# Mutating a nanobody against a DUF1653 protein

The target is the DUF1653 domain-containing protein of Candidatus Mycosynbacter amalyticus: MKQTGEPPKLPTGPYRHYKGGMYTVTELACHSETLEWLVVYVSYKRKARGLPSVWVRPYEMFVETIEIDGMRQPRFAKINLENN

The starting nanobody, numbered sequentially along its chain, is: DVQLVESGGGLVNPGGSLRLSCAASGRTSSVKTMGWFRQAPGKEREFVVAITRFGNTIDAVSLEGRFTISRDNAKNTVYLQINSLRPEDTAVYYCASRERYSLKRADELGGYPYWGQGTLVTVSS

All structures and outcomes here come from a model's predictions, and none has been measured.

## CDR2 and the edge of CDR3

What happens on mutating the binder's phenylalanine 54 to tyrosine, in CDR2? The model finds the variant less likely to bind than the starting design, which remains the reference, meaning the best design so far. Phe54 rests against the target's Pro8, Trp37, Tyr59 and Glu60, whereas the tyrosine variant cannot be placed with confidence. The added hydroxyl may be hard to accommodate in this largely nonpolar patch.

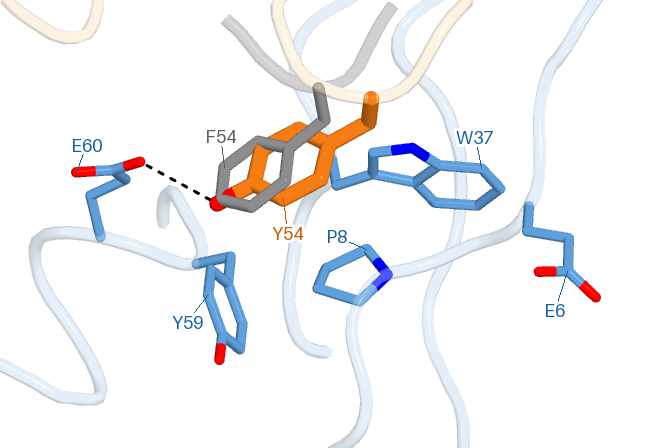
Phenylalanine 54 to tyrosine, with the old side chain gray, the new one orange, and target Pro8, Trp37, Tyr59 and Glu60 blue. Only one of the repeated predictions is pictured each time, with dashes for its possible hydrogen bonds; some don't hold up in repeat predictions, and the text doesn't count them.

How does the binder fare with isoleucine 58 to asparagine in CDR2, plus leucine 103 to phenylalanine in CDR3? Binding is predicted to be less likely, so the pair is dropped. In the reference, Ile58 lies against target Lys2 and Leu35, while Leu103 only grazes target Thr34. The variant has no reliable pose, and this round alone cannot separate the mutations.

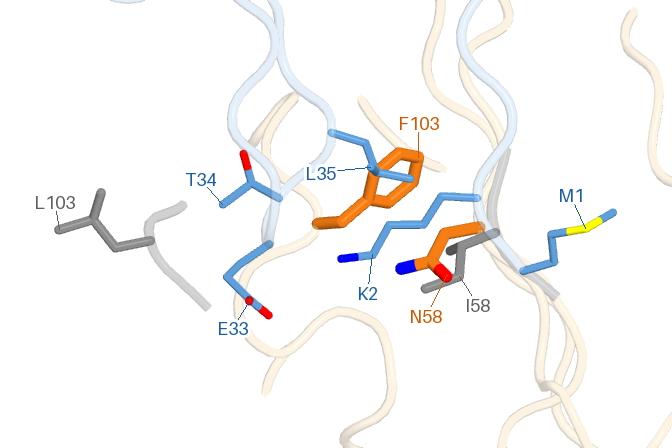
Isoleucine 58 to asparagine and leucine 103 to phenylalanine, overlaid on the earlier pose near target Lys2, Thr34 and Leu35.

What if isoleucine 58 to asparagine comes with arginine 98 to lysine, in CDR3? By the model, this variant is also less likely to bind, and the reference stands. The binder's Arg98 has no consistent target contact to lose, and the new complex is uncertain. Removing the nonpolar Ile58 from beside target Leu35 is a plausible cost shared with the previous round.

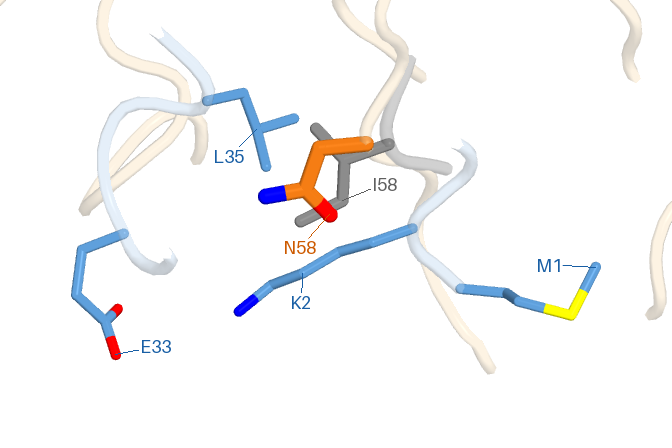
Isoleucine 58 to asparagine, overlaid on the earlier pose near target Met1, Lys2 and Leu35.

What does leucine 103 to phenylalanine do alone? It makes modelled binding more likely, and Phe103 enters the reference. Either side chain only brushes target Thr34, and the binder's Ala106 loses its contact with target Leu35, so the contacts do not explain the gain. The result does point to Asn58 as the liability in the second round.

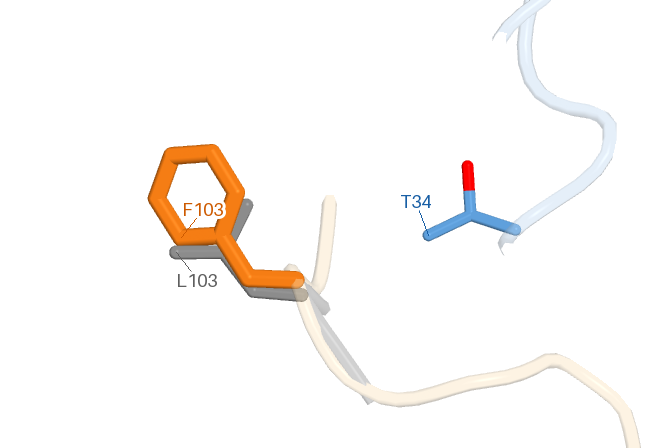
Leucine 103 to phenylalanine, beside target Thr34.

## The loops facing target Glu33, Leu35 and Glu60

What follows from phenylalanine 54 to glycine together with isoleucine 58 to asparagine? The design is far less likely to bind, by the model, and is set aside. The pair removes both the ring that meets the target's Trp37 patch and the nonpolar side chain next to its Leu35. With no dependable pose, either loss could be responsible.

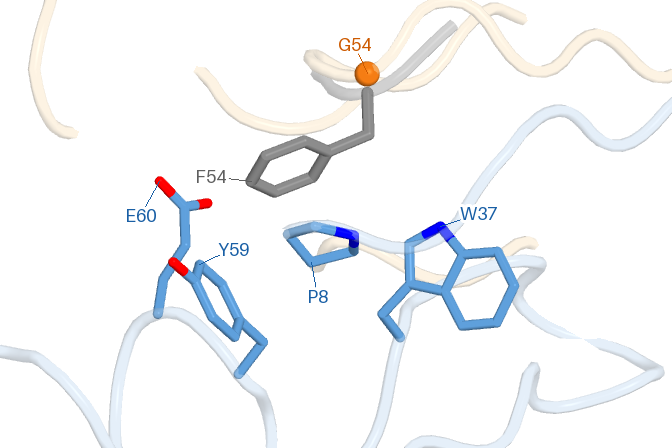
Phenylalanine 54 to glycine, overlaid on the earlier pose near target Pro8, Trp37, Tyr59 and Glu60.

How does CDR3 respond to alanine 106 to isoleucine? Predicted binding becomes far less likely, and the reference keeps alanine. Ala106 makes a backbone-to-backbone hydrogen bond with target Glu33 and sits against target Thr34. The model cannot settle on a pose for the variant. One possibility is that a bulkier residue crowds the area around target Leu35, which the binder's Ile58 already covers.

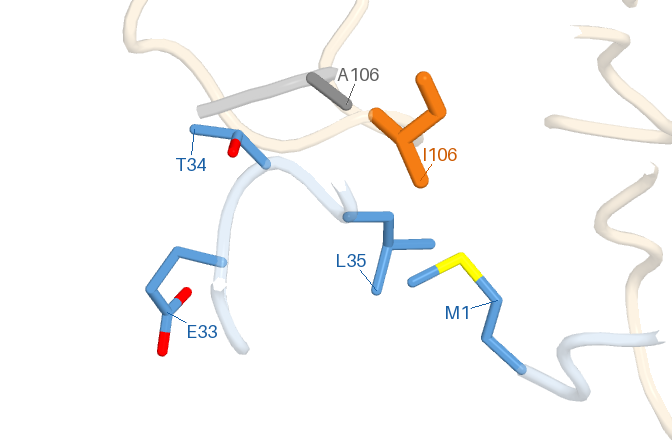
Alanine 106 to isoleucine, with target Glu33, Thr34 and Leu35.

What comes of arginine 53 to isoleucine and phenylalanine 54 to leucine, neighbors in CDR2? The model rates this binder far less likely to bind, and neither mutation is kept. Arg53 forms a salt bridge with target Glu60, which isoleucine cannot do, and leucine lacks the flat ring that Phe54 presents to target Trp37 and Tyr59. Both changes could matter, but there is no trustworthy structure to consult.

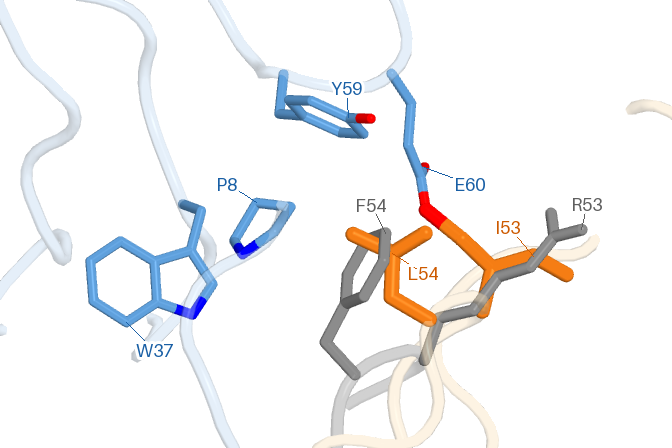
Arginine 53 to isoleucine and phenylalanine 54 to leucine, with target Pro8, Trp37, Tyr59 and Glu60.

And asparagine 56 to tyrosine in CDR2, with arginine 105 to histidine in CDR3? Binding is again far less likely in the prediction, leaving the reference unchanged. Asn56 touches target Thr4 and Leu35 and hydrogen bonds to the backbone of target Gly5 and Leu35, while Arg105 forms a salt bridge with target Glu33. The variant's placement is unresolved. Tyrosine may be too large for its site, and histidine too short and too weakly charged.

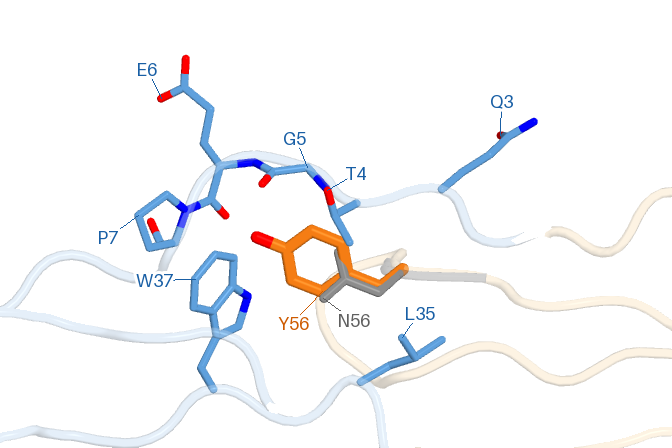
Asparagine 56 to tyrosine, overlaid on the earlier pose near target Thr4, Gly5 and Leu35.

Where does phenylalanine 54 to proline lead when paired with tyrosine 101 to glutamine, in CDR3? It gives a design that the model considers far less likely to bind, so both are discarded. The binder gives up the Phe54 ring at the target's Trp37 patch and the Tyr101 ring against target Pro58, and no convincing pose emerges. Proline might also distort CDR2, though its share of the effect is unknown.

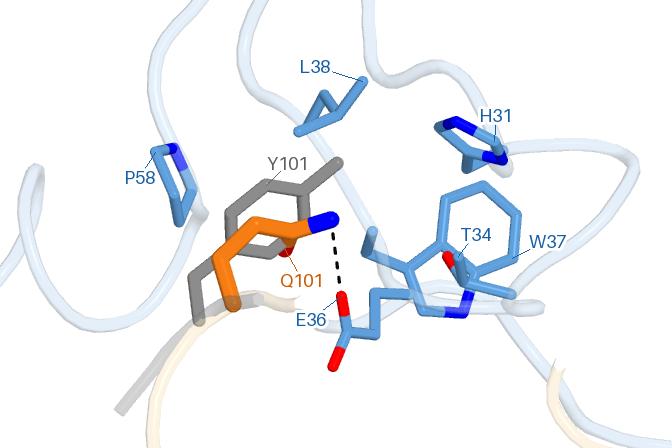
Tyrosine 101 to glutamine, with target His31, Glu36 and Pro58.

What happens when isoleucine 58 to asparagine is combined with alanine 106 to isoleucine? The pair is more likely to bind, by the model, and both mutations join the reference. Asn58 gives up target Leu35, stays against target Lys2 and adds a hydrogen bond to the backbone of target Met1. Ile106 keeps the backbone bond to target Glu33 and the contact with target Thr34, and now reaches Leu35 too.

Each mutation is unfavorable without the other, so their value depends on the pairing. A reasonable inference is that target Leu35 benefits from an isoleucine at binder position 58 or 106, but has no room for both.

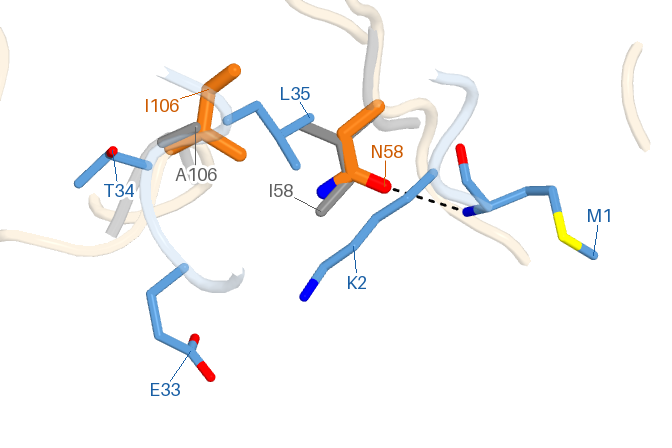
Isoleucine 58 to asparagine and alanine 106 to isoleucine, with target Met1, Lys2, Glu33, Thr34 and Leu35.

What does phenylalanine 54 to glycine do by itself in this background? It lowers the predicted likelihood of binding, and Phe54 stays. Glycine holds none of the ring's contacts with target Pro8, Trp37, Tyr59 and Glu60, which suggests that covering this patch is worthwhile.

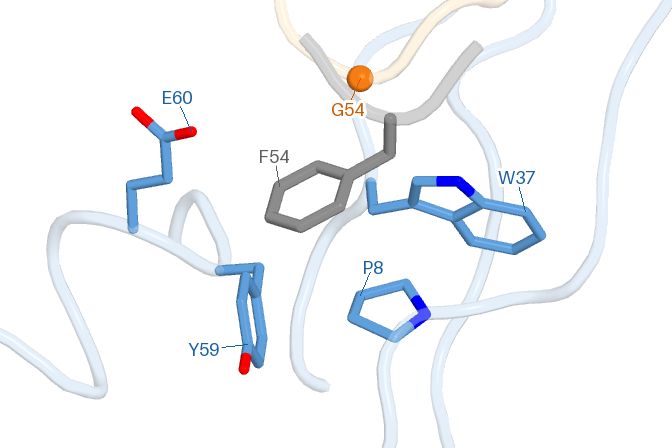
Phenylalanine 54 to glycine, with target Pro8, Trp37, Tyr59 and Glu60.

## CDR1 and CDR3 around target Thr34, Glu36 and Glu60

What is the effect of threonine 33 to asparagine in the binder's CDR1? The model judges binding less likely, so threonine is retained. Both residues hydrogen bond to target Glu36, but contacts shift elsewhere. Binder Arg98 and Ser102 gain hydrogen bonds to target Thr34 and Glu36 respectively, and binder Phe103 moves from target His31 to Pro58. Meanwhile, binder Phe54 loses target Glu60, and binder Ile106 loses target Thr34. The lost packing may outweigh the new bonds.

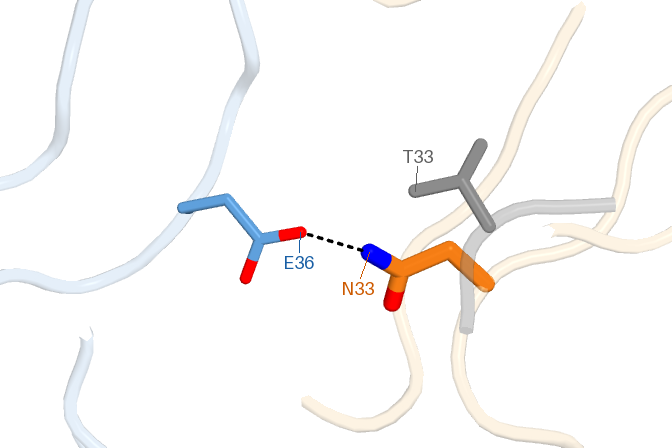
Threonine 33 to asparagine, beside target Glu36.

How does serine 102 to arginine, in CDR3, compare with the reference? It is predicted to be less likely to bind and is not adopted. Arginine, like serine, makes only glancing contact with target Thr34, so the added charge finds no partner. Binder Phe103 also loses contact with target His31, but these small differences offer no firm explanation.

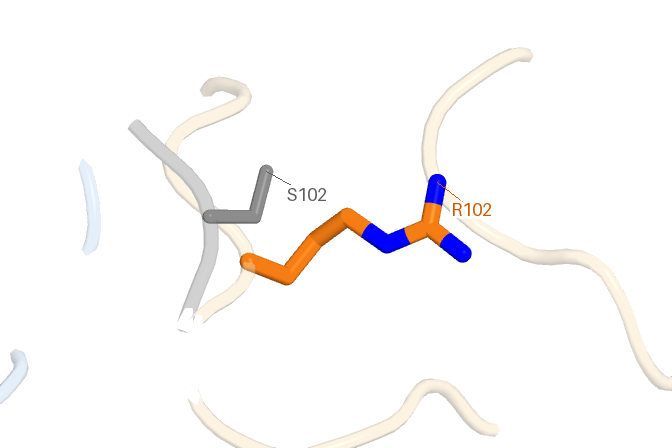
Serine 102 to arginine, with no target residue near enough to be drawn.

What about lysine 32 to glycine, in CDR1? By the model, binding becomes more likely, and Gly32 is carried forward. Lys32 has a salt bridge to target Glu60, whereas glycine makes no lasting target contact. However, binder Arg100 now pairs with Glu60, binder Arg105 regains its salt bridge with target Glu33, and binder Phe103 trades target His31 for Pro58. Removing the lysine may give Arg100 access to the same acidic partner.

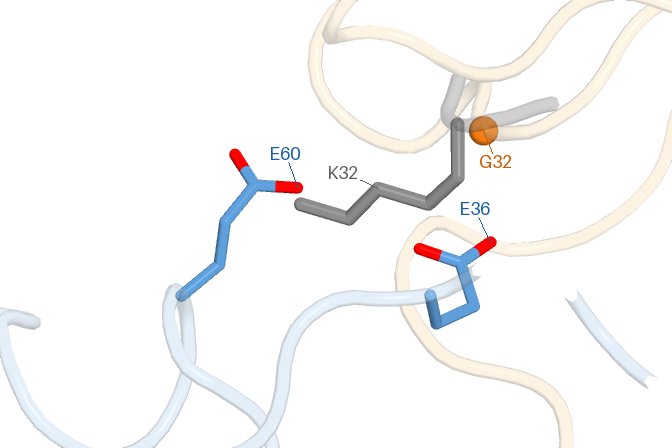
Lysine 32 to glycine, with target Glu36 and Glu60.

How does arginine 98 to lysine fare as a single CDR3 mutation? This variant is more likely to bind, according to the model, and becomes the reference. Lys98 lightly touches target Thr34, where arginine has no stable contact. Binder Thr52 gains packing against target Glu36, while binder Phe103 leaves target Pro58. The smaller positive side chain may let the loops settle differently, though the contacts give little to go on.

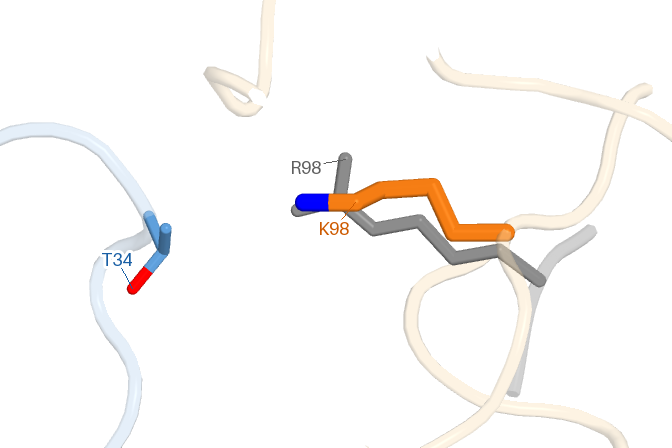
Arginine 98 to lysine, beside target Thr34.

## CDR2 at the target's N terminus and Glu60

What does the model make of aspartate 59 to glutamate in the binder? Binding is about as likely as before, and the reference keeps Asp59. The backbone-to-backbone hydrogen bond with target Met1 survives, while the aspartate side chain's bond to the Met1 backbone is lost. That side-chain bond therefore seems dispensable.

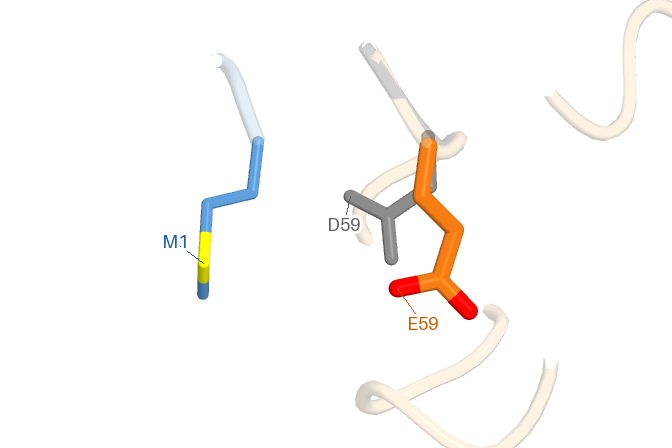
Aspartate 59 to glutamate, beside target Met1.

What results from mutating the binder's arginine 53 to histidine? The predicted chance of binding falls, so Arg53 remains. Histidine still lies against target Glu60, but offers a hydrogen bond in place of the salt bridge. The carboxylate appears to prefer a long, positively charged partner here to a mostly neutral ring.

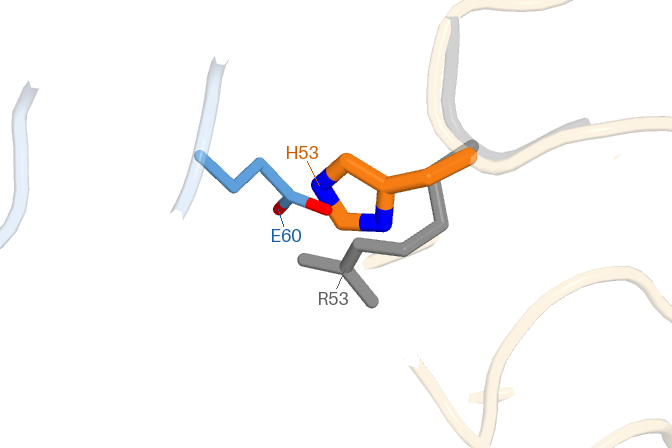
Arginine 53 to histidine, beside target Glu60.

How does the binder respond to asparagine 58 to valine with arginine 105 to histidine? It is far less likely to bind, by the model, and the pair is rejected. Valine cannot reproduce the Asn58 side-chain bond to target Met1, and histidine is a poor substitute in the salt bridge with target Glu33. No reliable complex is predicted. Both rounds containing His105 fare very poorly, but neither isolates it.

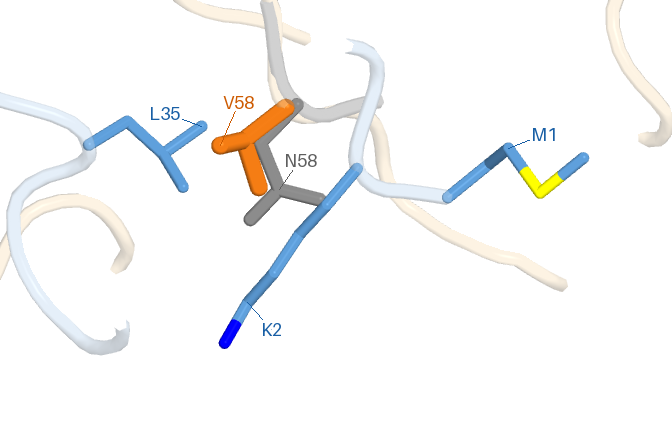
Asparagine 58 to valine, overlaid on the earlier pose near target Met1, Lys2 and Leu35.

What does asparagine 56 to valine do to the binder? The model finds it far less likely to bind, and Asn56 is kept. Valine still nestles against target Thr4 and Leu35, but cannot hydrogen bond to the backbone of target Gly5 and Leu35. Binder Ile106 also loses contact with target Thr34. Since packing at position 56 survives, the missing hydrogen bonds are the likeliest cause.

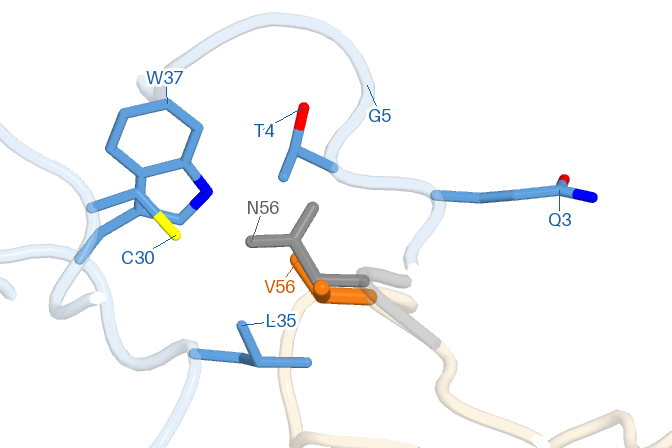
Asparagine 56 to valine, with target Thr4, Gly5 and Leu35.

## The whole interface

The best design carries lysine 32 to glycine, isoleucine 58 to asparagine, arginine 98 to lysine, leucine 103 to phenylalanine and alanine 106 to isoleucine. The model is confident of its interface and rates it far more likely to bind than the starting nanobody.

Its sequence is: DVQLVESGGGLVNPGGSLRLSCAASGRTSSVGTMGWFRQAPGKEREFVVAITRFGNTNDAVSLEGRFTISRDNAKNTVYLQINSLRPEDTAVYYCASKERYSFKRIDELGGYPYWGQGTLVTVSS

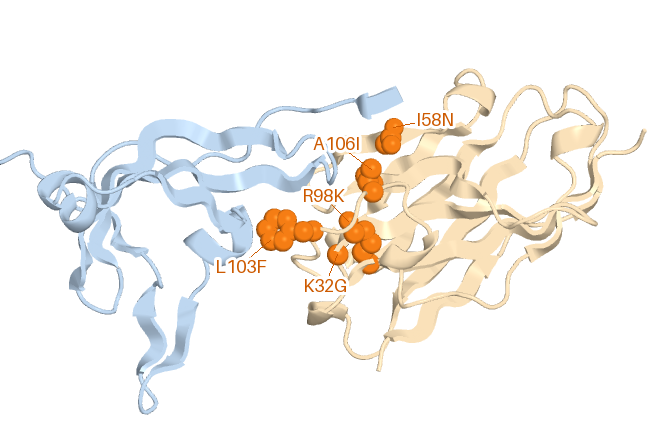
The final complex, with the target pale blue, the binder pale orange and the side chains that differ from the start as orange spheres.

The predictions favor a CDR2 with arginine at 53 for target Glu60, phenylalanine at 54 for the target's Pro8, Trp37 and Tyr59, and asparagine at 56 to bond with the target backbone. Binder Thr57 and Asp59 pair through their own backbones with target Gln3 and Met1, and position 59 also tolerates glutamate. Around target Leu35, the favored arrangement is a nonpolar Ile106 on the binder together with a polar Asn58.

Elsewhere, the favored binder sets Thr33 against target Glu36, Tyr101 against target Pro58 and Met61, and the positive Arg100 and Arg105 against target Glu60 and Glu33, although these CDR3 residues are never mutated singly. Its Gly32, Lys98 and Phe103 seem to help indirectly.

In the binder, the predictions argue against tyrosine or glycine at 54, histidine at 53, asparagine at 33, arginine at 102 and especially valine at 56. They also favor changing positions 58 and 106 together, since either substitution without the other makes modelled binding less likely.